Substitutions in a nanobody designed against a pyridoxamine 5'-phosphate oxidase family protein

The starting design is a nanobody modelled against a pyridoxamine 5'-phosphate oxidase family protein from Syntrophomonadaceae. All structures and binding effects here are computed, not measured, and may be mistaken.

Target: MDEILKILRDNGVFFVATTDGNAGRVRPFGFAEIYDGRLFFFTGKDKEVYQQLIARPDCEICSCSPTGQWLRVRGRAVFDESREIKKKIFASMPNLLNLYKQGEDDPRGAAFYLENPEAVLMDMQGNFRKFDI

Starting design: QVQLQESGGGLVQAGGSLRLSCAKSGRGFITYRYGWFRQAPGKEREFVAAIEVRSGSTNYADSVKGRFTILRDKGMNTAYLQMNSLEPEDTAVYYCAARVIDLEREVLRAFWGQGTQVTVSS

Numbering is sequential along each chain and follows no antibody scheme. The binder's CDR1 lies across target Gly12, Val13, Met93 and Asn98. CDR2 meets the helix bearing target Arg9 and Asp10, and CDR3 stretches from target Val13 and Pro28 to Lys47 and Leu99. Every substitution is in the binder, and each mutant is compared with its parent, the best design so far. Only improvements are carried forward.

Binder Tyr32 rests against target Gly12 and Val13. In what direction, if any, would p.Tyr32Leu move predicted binding? Downward. Leucine reaches the same residues, but the backbone hydrogen bond from binder Leu103 to target Lys47 disappears. A flat ring may cover this patch better than a branched chain does.

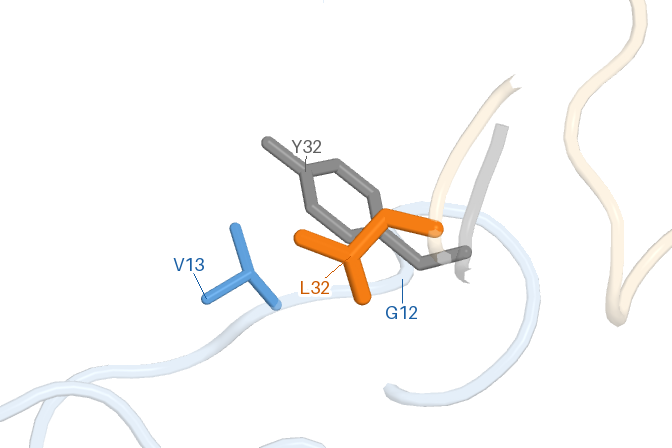
Binder p.Tyr32Leu beside target Gly12 and Val13, with the old side chain gray, the new one orange and target residues blue. Dashes in these pictures mark polar contacts in a single prediction; the text follows the consensus of the predictions, so the two can differ.

Binder Arg33 only grazes target Asn11. Is the p.Arg33Glu mutant predicted to improve on the parent? No, it is a step backward. Glutamate makes no lasting target contact, and binder Tyr32 loses touch with target Gly12. The charge reversal may unsettle the loop or be unwelcome near target Asp10.

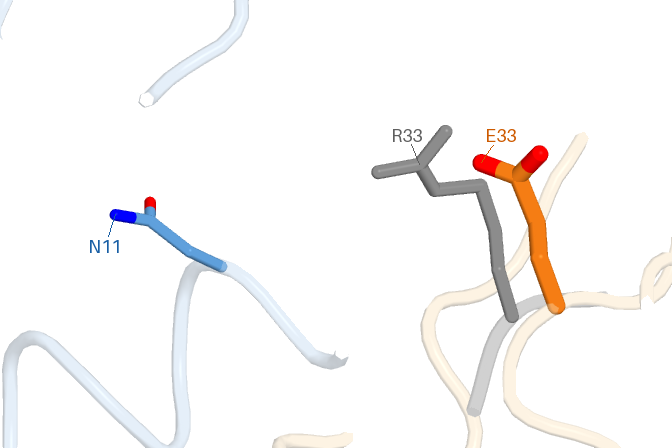
Binder p.Arg33Glu with target Asn11.

Binder Gly28 skims target Asn98 and Leu99, while binder Leu103 meets target Leu99 and Lys47. Binder Arg54 bonds to target Glu33 and Ser92 and touches Met93, but lies near the like-charged Arg9. What do p.Gly28Pro, p.Arg54Asn and p.Leu103Tyr do to binding? Nothing notable; predicted binding holds steady. Binder Pro28 leans on target Asn98, Asn54 hydrogen-bonds through its backbone to target Arg9, and both Asn54 and Tyr103 bond to the backbone of target Gly30. These gains may offset the lost bonds to Glu33, Ser92 and Lys47.

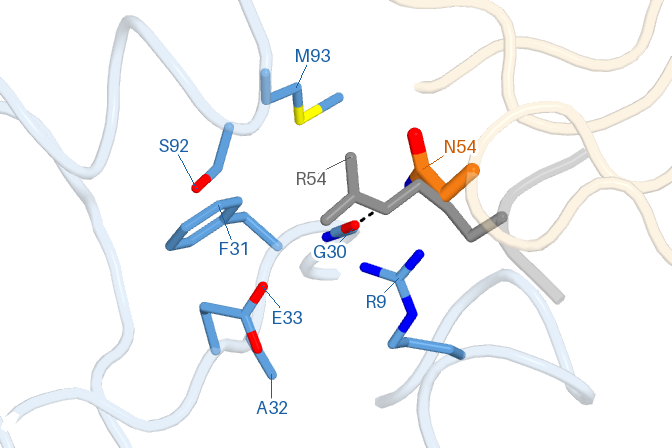
Binder p.Arg54Asn among target Arg9, Gly30, Glu33, Ser92 and Met93.

Binder Arg27 touches target Asn98, binder Ser57 hydrogen-bonds to target Asp10, and binder Ile101 sits on target Val13. Do p.Arg27Tyr, p.Ser57Tyr and p.Ile101Pro give better affinity than the parent has? No, far poorer predicted affinity. The mutant cannot be placed reliably on the target. Bulk replacing a small hydrogen-bond donor could be responsible, as could proline constraining CDR3.

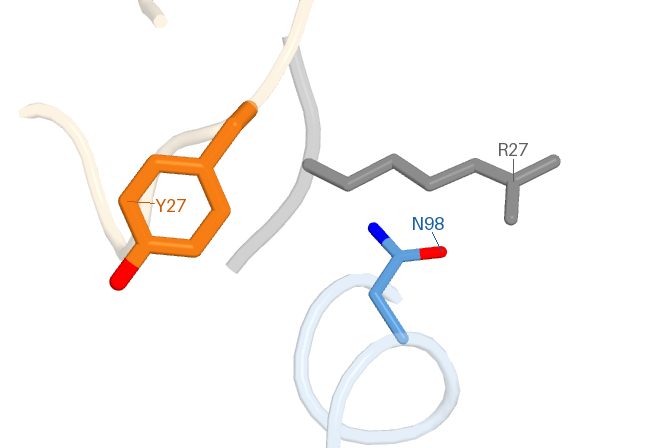
Binder p.Arg27Tyr near target Asn98, with the mutant laid onto the parent's pose.

In CDR1, Gly28 lies near target Asn98 and Leu99, Ile30 touches target Met93, and Tyr32 covers target Gly12 and Val13. Which way, if any, would p.Gly28Leu, p.Ile30Phe and p.Tyr32Val move binding? Downward, by prediction. Binder Leu28 presses closer to its target neighbors, Phe30 adds target Gly30, and Val32 keeps the tyrosine's partners, but Leu103 loses its bond to target Lys47. Added hydrophobic contact apparently does not guarantee a better fit.

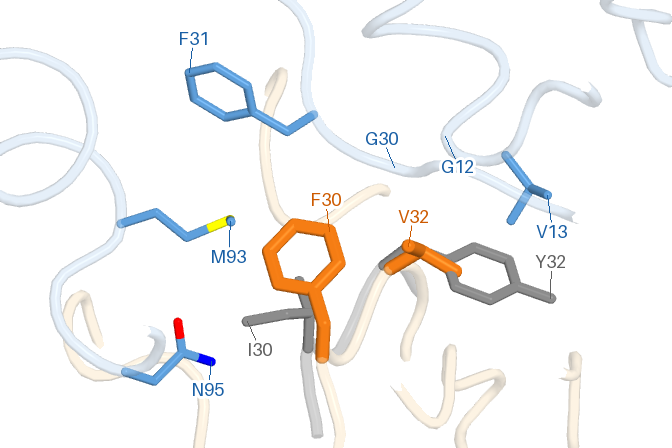
Binder p.Ile30Phe and p.Tyr32Val with target Gly12, Val13, Gly30 and Met93.

Binder Arg54 lies among target Arg9, Glu33, Ser92 and Met93, binder Ile101 on target Val13, and binder Glu106 against target Arg27 and Lys47. Is the mutant with p.Arg54Asp, p.Ile101Val and p.Glu106Gln predicted to be an improvement? No, it falls behind. Binder Asp54 forms a salt bridge with target Arg9 but gives up the arginine's other partners. Binder Val101 shifts to target Phe29, and Gln106 bonds to target Thr43. Losing the Val13 contact, or a negative charge between two basic residues, may outweigh the gains.

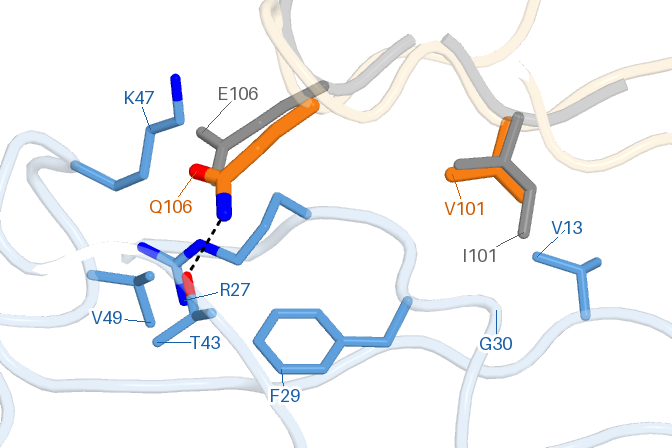
Binder p.Glu106Gln and p.Ile101Val with target Val13, Arg27, Phe29, Thr43 and Lys47.

Binder Tyr32 spans target Gly12 and Val13. What does p.Tyr32Val do alone? It weakens predicted binding. Valine retains only Val13, and binder Glu104 loses its backbone bond to target Lys47. Like leucine, valine probably offers too little surface to replace the ring.

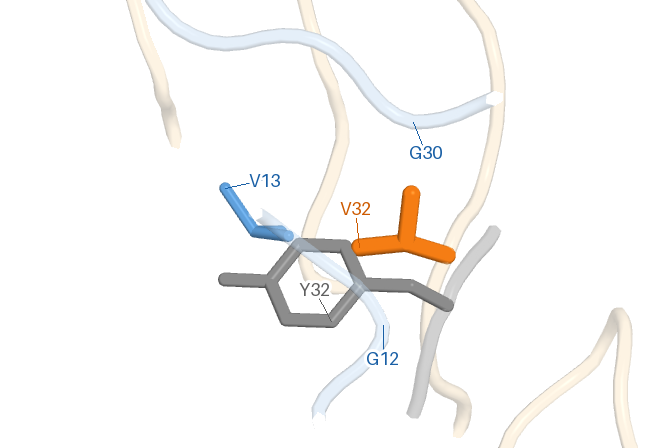
Binder p.Tyr32Val beside target Gly12, Val13 and Gly30.

Binder Ile101 nestles against target Val13. Does p.Ile101Thr give better affinity than the parent has? No, poorer affinity is expected. Threonine merely brushes target Val13, Pro28, Phe29 and Gly30. It is branched like isoleucine but smaller and polar, which likely suits this greasy surface poorly.

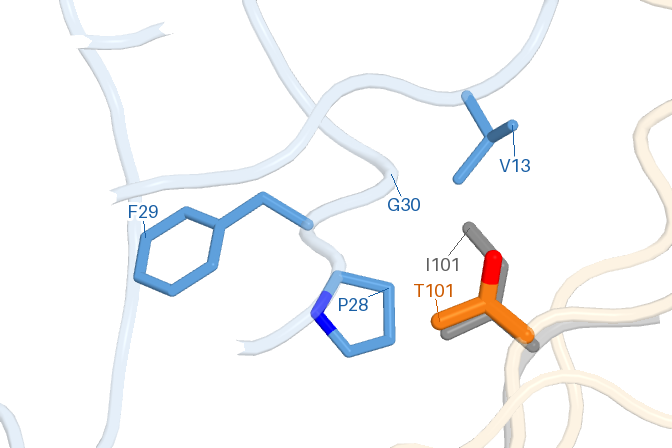
Binder p.Ile101Thr with target Val13, Pro28, Phe29 and Gly30.

Binder Gly28 skirts target Asn98 and Leu99, binder Ser55 touches target Arg9 and bonds to Asp10, and the backbone of binder Glu104 bonds to target Lys47. Where would p.Gly28Gln, p.Ser55Glu and p.Glu104Asn move predicted binding? Downward. Binder Gln28 makes little contact, and Asn104 bonds to target Lys47. Binder Glu55 gains salt bridges to target Lys6 and Arg9 but puts a negative charge beside Asp10, so repulsion in place of a hydrogen bond may be part of the cost.

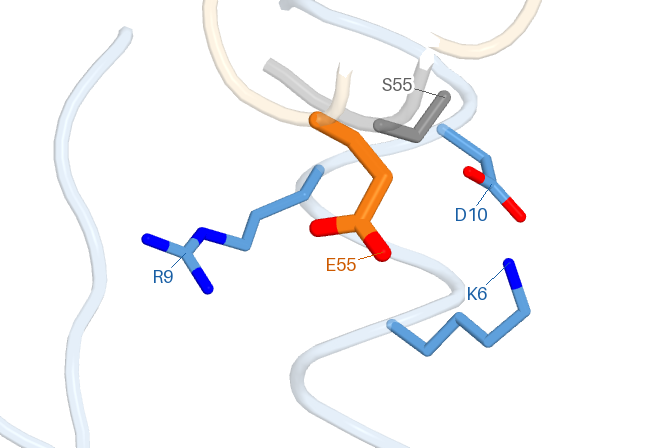
Binder p.Ser55Glu with target Lys6, Arg9 and Asp10.

Binder Ser55 bonds to target Asp10, binder Leu103 contacts target Lys47 and Leu99, and binder Glu106 meets target Arg27 and Lys47. Are p.Ser55Val, p.Leu103Asn and p.Glu106Leu together predicted to improve on the parent? No, they are a long step backward. No dependable binding arrangement emerges. Valine and leucine put nonpolar groups beside charged target residues, a plausible cost, though no substitution can be singled out.

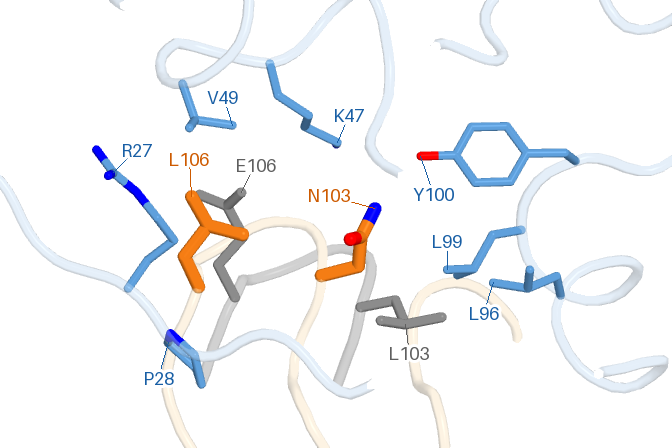
Binder p.Glu106Leu and p.Leu103Asn near target Arg27, Lys47 and Leu99.

Binder Tyr32 lies over target Gly12 and Val13, binder Arg33 is just within reach of target Asn11, and binder Ser55 adjoins target Arg9 and Asp10. What do p.Tyr32Arg, p.Arg33Leu and p.Ser55Lys do to binding? They greatly weaken it in the prediction, leaving the binder's position uncertain. A charge on the nonpolar patch and a lysine near target Arg9 are both possible causes.

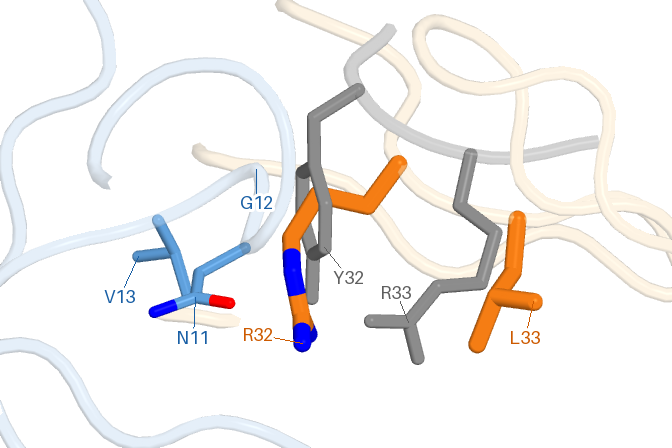
Binder p.Tyr32Arg and p.Arg33Leu with target Asn11, Gly12 and Val13.

The ring of binder Tyr32 contacts target Gly12 and Val13. Does p.Tyr32Asp give better affinity? No, far poorer predicted affinity. This substitution alone leaves no convincing model of the complex. Aspartate probably loses the ring's coverage while forcing a charge against a nonpolar surface.

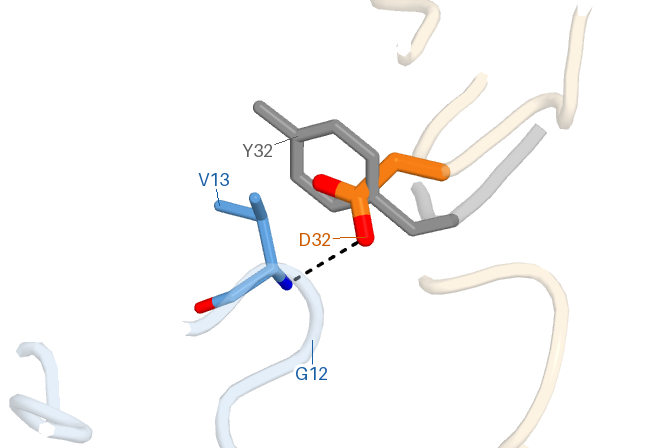
Binder p.Tyr32Asp beside target Gly12 and Val13.

Binder Val107 makes only glancing contact with target Pro28. In what direction, if any, would p.Val107Asn move binding? None; predicted binding stays put. Asparagine touches Pro28 just as lightly, suggesting a peripheral position that tolerates a polar group.

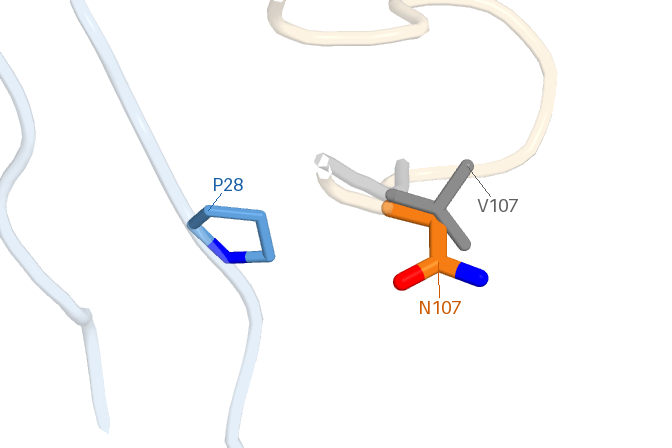
Binder p.Val107Asn near target Pro28.

Binder Arg27 touches target Asn98, binder Gly28 lies near target Asn98 and Leu99, and binder Tyr32 rests on target Gly12 and Val13. Is the mutant with p.Arg27Tyr, p.Gly28Ala and p.Tyr32Phe predicted to beat the parent? No, it is roughly equal. Binder Tyr27 has no steady partner and Ala28 scarcely reaches target Asn98, while Phe32 keeps the tyrosine's contacts. The ring seems to matter more than its hydroxyl. The bond from binder Leu103 to target Lys47 vanishes here too, so its loss alone does not readily explain the earlier setbacks.

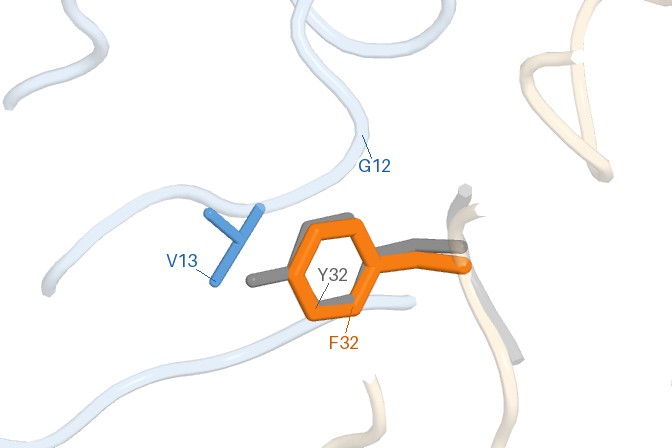
Binder p.Tyr32Phe beside target Gly12 and Val13.

Binder Arg27 leans on target Asn98, binder Arg54 contacts target Arg9, Glu33, Ser92 and Met93, and binder Leu103 meets target Lys47 and Leu99. What do p.Arg27His, p.Arg54Asn and p.Leu103Thr do to binding? They strengthen predicted binding, and this mutant becomes the parent. Binder His27 hardly touches target Asn98, Asn54 bonds to target Arg9 and Gly30, and Thr103 keeps target Leu99 but not Lys47. Binder Ile30 shifts to target Leu99, and Thr31 gains a backbone bond to target Asn95. Removing a positive charge beside Arg9 may help, but Asn54 also appeared in a neutral mutant, so the credit belongs to the set.

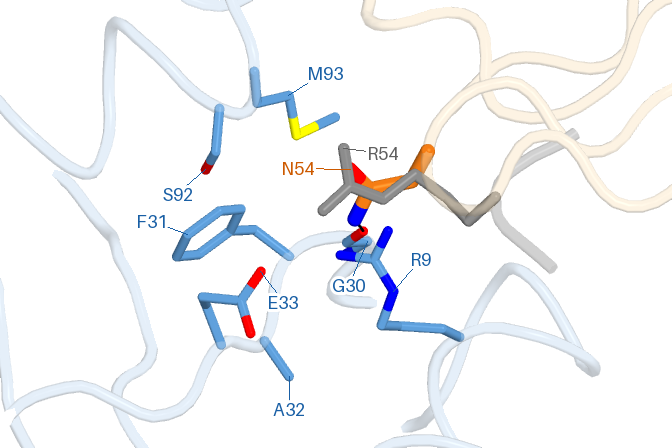
Binder p.Arg54Asn with target Arg9, Gly30, Glu33, Ser92 and Met93.

Binder Thr103 now sits against target Leu99. Does p.Thr103Asn give better affinity than the parent has? Yes, better predicted affinity, and it is carried forward. Asparagine keeps Leu99 and hydrogen-bonds to target Lys47 through both backbone and side chain. Binder Glu106 switches its salt bridge from target Arg27 to Lys47 and is no longer close to target Glu48. A firmer hold on Lys47 is the likely reason. Asn103 also appeared in a much poorer mutant, where its companions or the different parent may have masked the benefit.

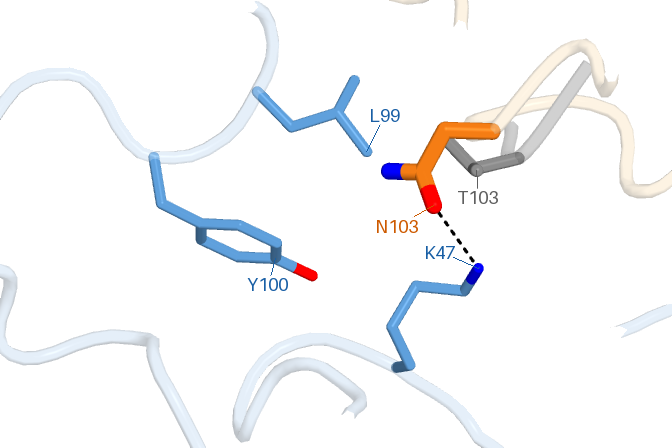
Binder p.Thr103Asn with target Lys47, Leu99 and Tyr100.

Binder Arg33 is at the fringe of target Asn11, while binder Asn103 and Glu106 both hold target Lys47 and also touch target Leu99 and Arg27, respectively. Which way, if any, would p.Arg33Val, p.Asn103Tyr and p.Glu106Tyr move predicted binding? Sharply downward. Binder Val33 finds no stable partner, Tyr103 meets target Phe29, Gly30 and Leu99, and Tyr106 keeps only target Arg27. Neither tyrosine holds Lys47, which probably contributes to the drop.

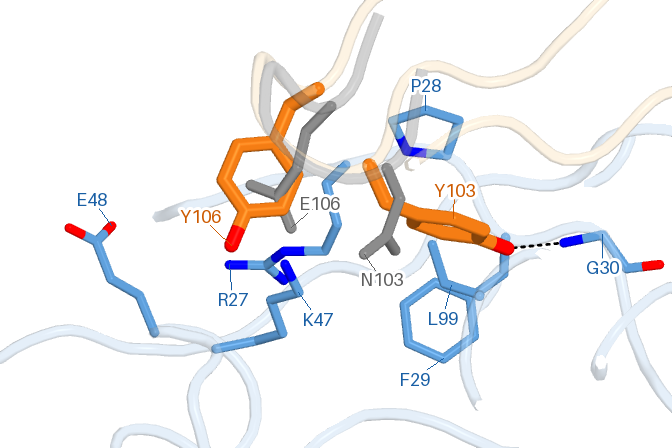
Binder p.Asn103Tyr and p.Glu106Tyr with target Arg27, Phe29, Gly30, Lys47 and Leu99.

The best design overall carries p.Arg27His, p.Arg54Asn and p.Leu103Asn relative to the start. It is predicted to bind better, with moderate confidence in the modelled interface.

Final design: QVQLQESGGGLVQAGGSLRLSCAKSGHGFITYRYGWFRQAPGKEREFVAAIEVNSGSTNYADSVKGRFTILRDKGMNTAYLQMNSLEPEDTAVYYCAARVIDNEREVLRAFWGQGTQVTVSS

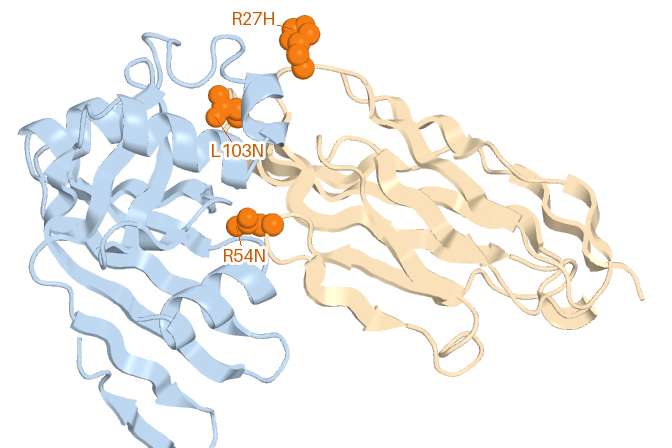
The final complex, with the target pale blue, the binder pale orange and side chains that differ from the start as orange spheres.

The predictions favor a nonpolar core around target Val13, with an aromatic ring at binder position 32, isoleucine at 101 and the untested Leu108 alongside. Binder Ile30 and framework Met76 extend the contact along the target stretch from Met93 to Leu99.

Around that core they favor matched polar groups: Asn103 and Glu106 for target Lys47, small serines at binder positions 55 and 57 for target Asp10, and neutral Asn54 beside target Arg9. The support for Asn103 is direct, whereas the others were varied only in combinations. Binder positions 27, 28 and 107 appear more tolerant.

The predictions argue against shrinking or charging binder position 32, putting threonine at 101 or reversing the charge at 33. Less directly, they discourage replacing the serines or Glu106 with hydrophobic residues, or adding a salt bridge at the expense of existing contacts.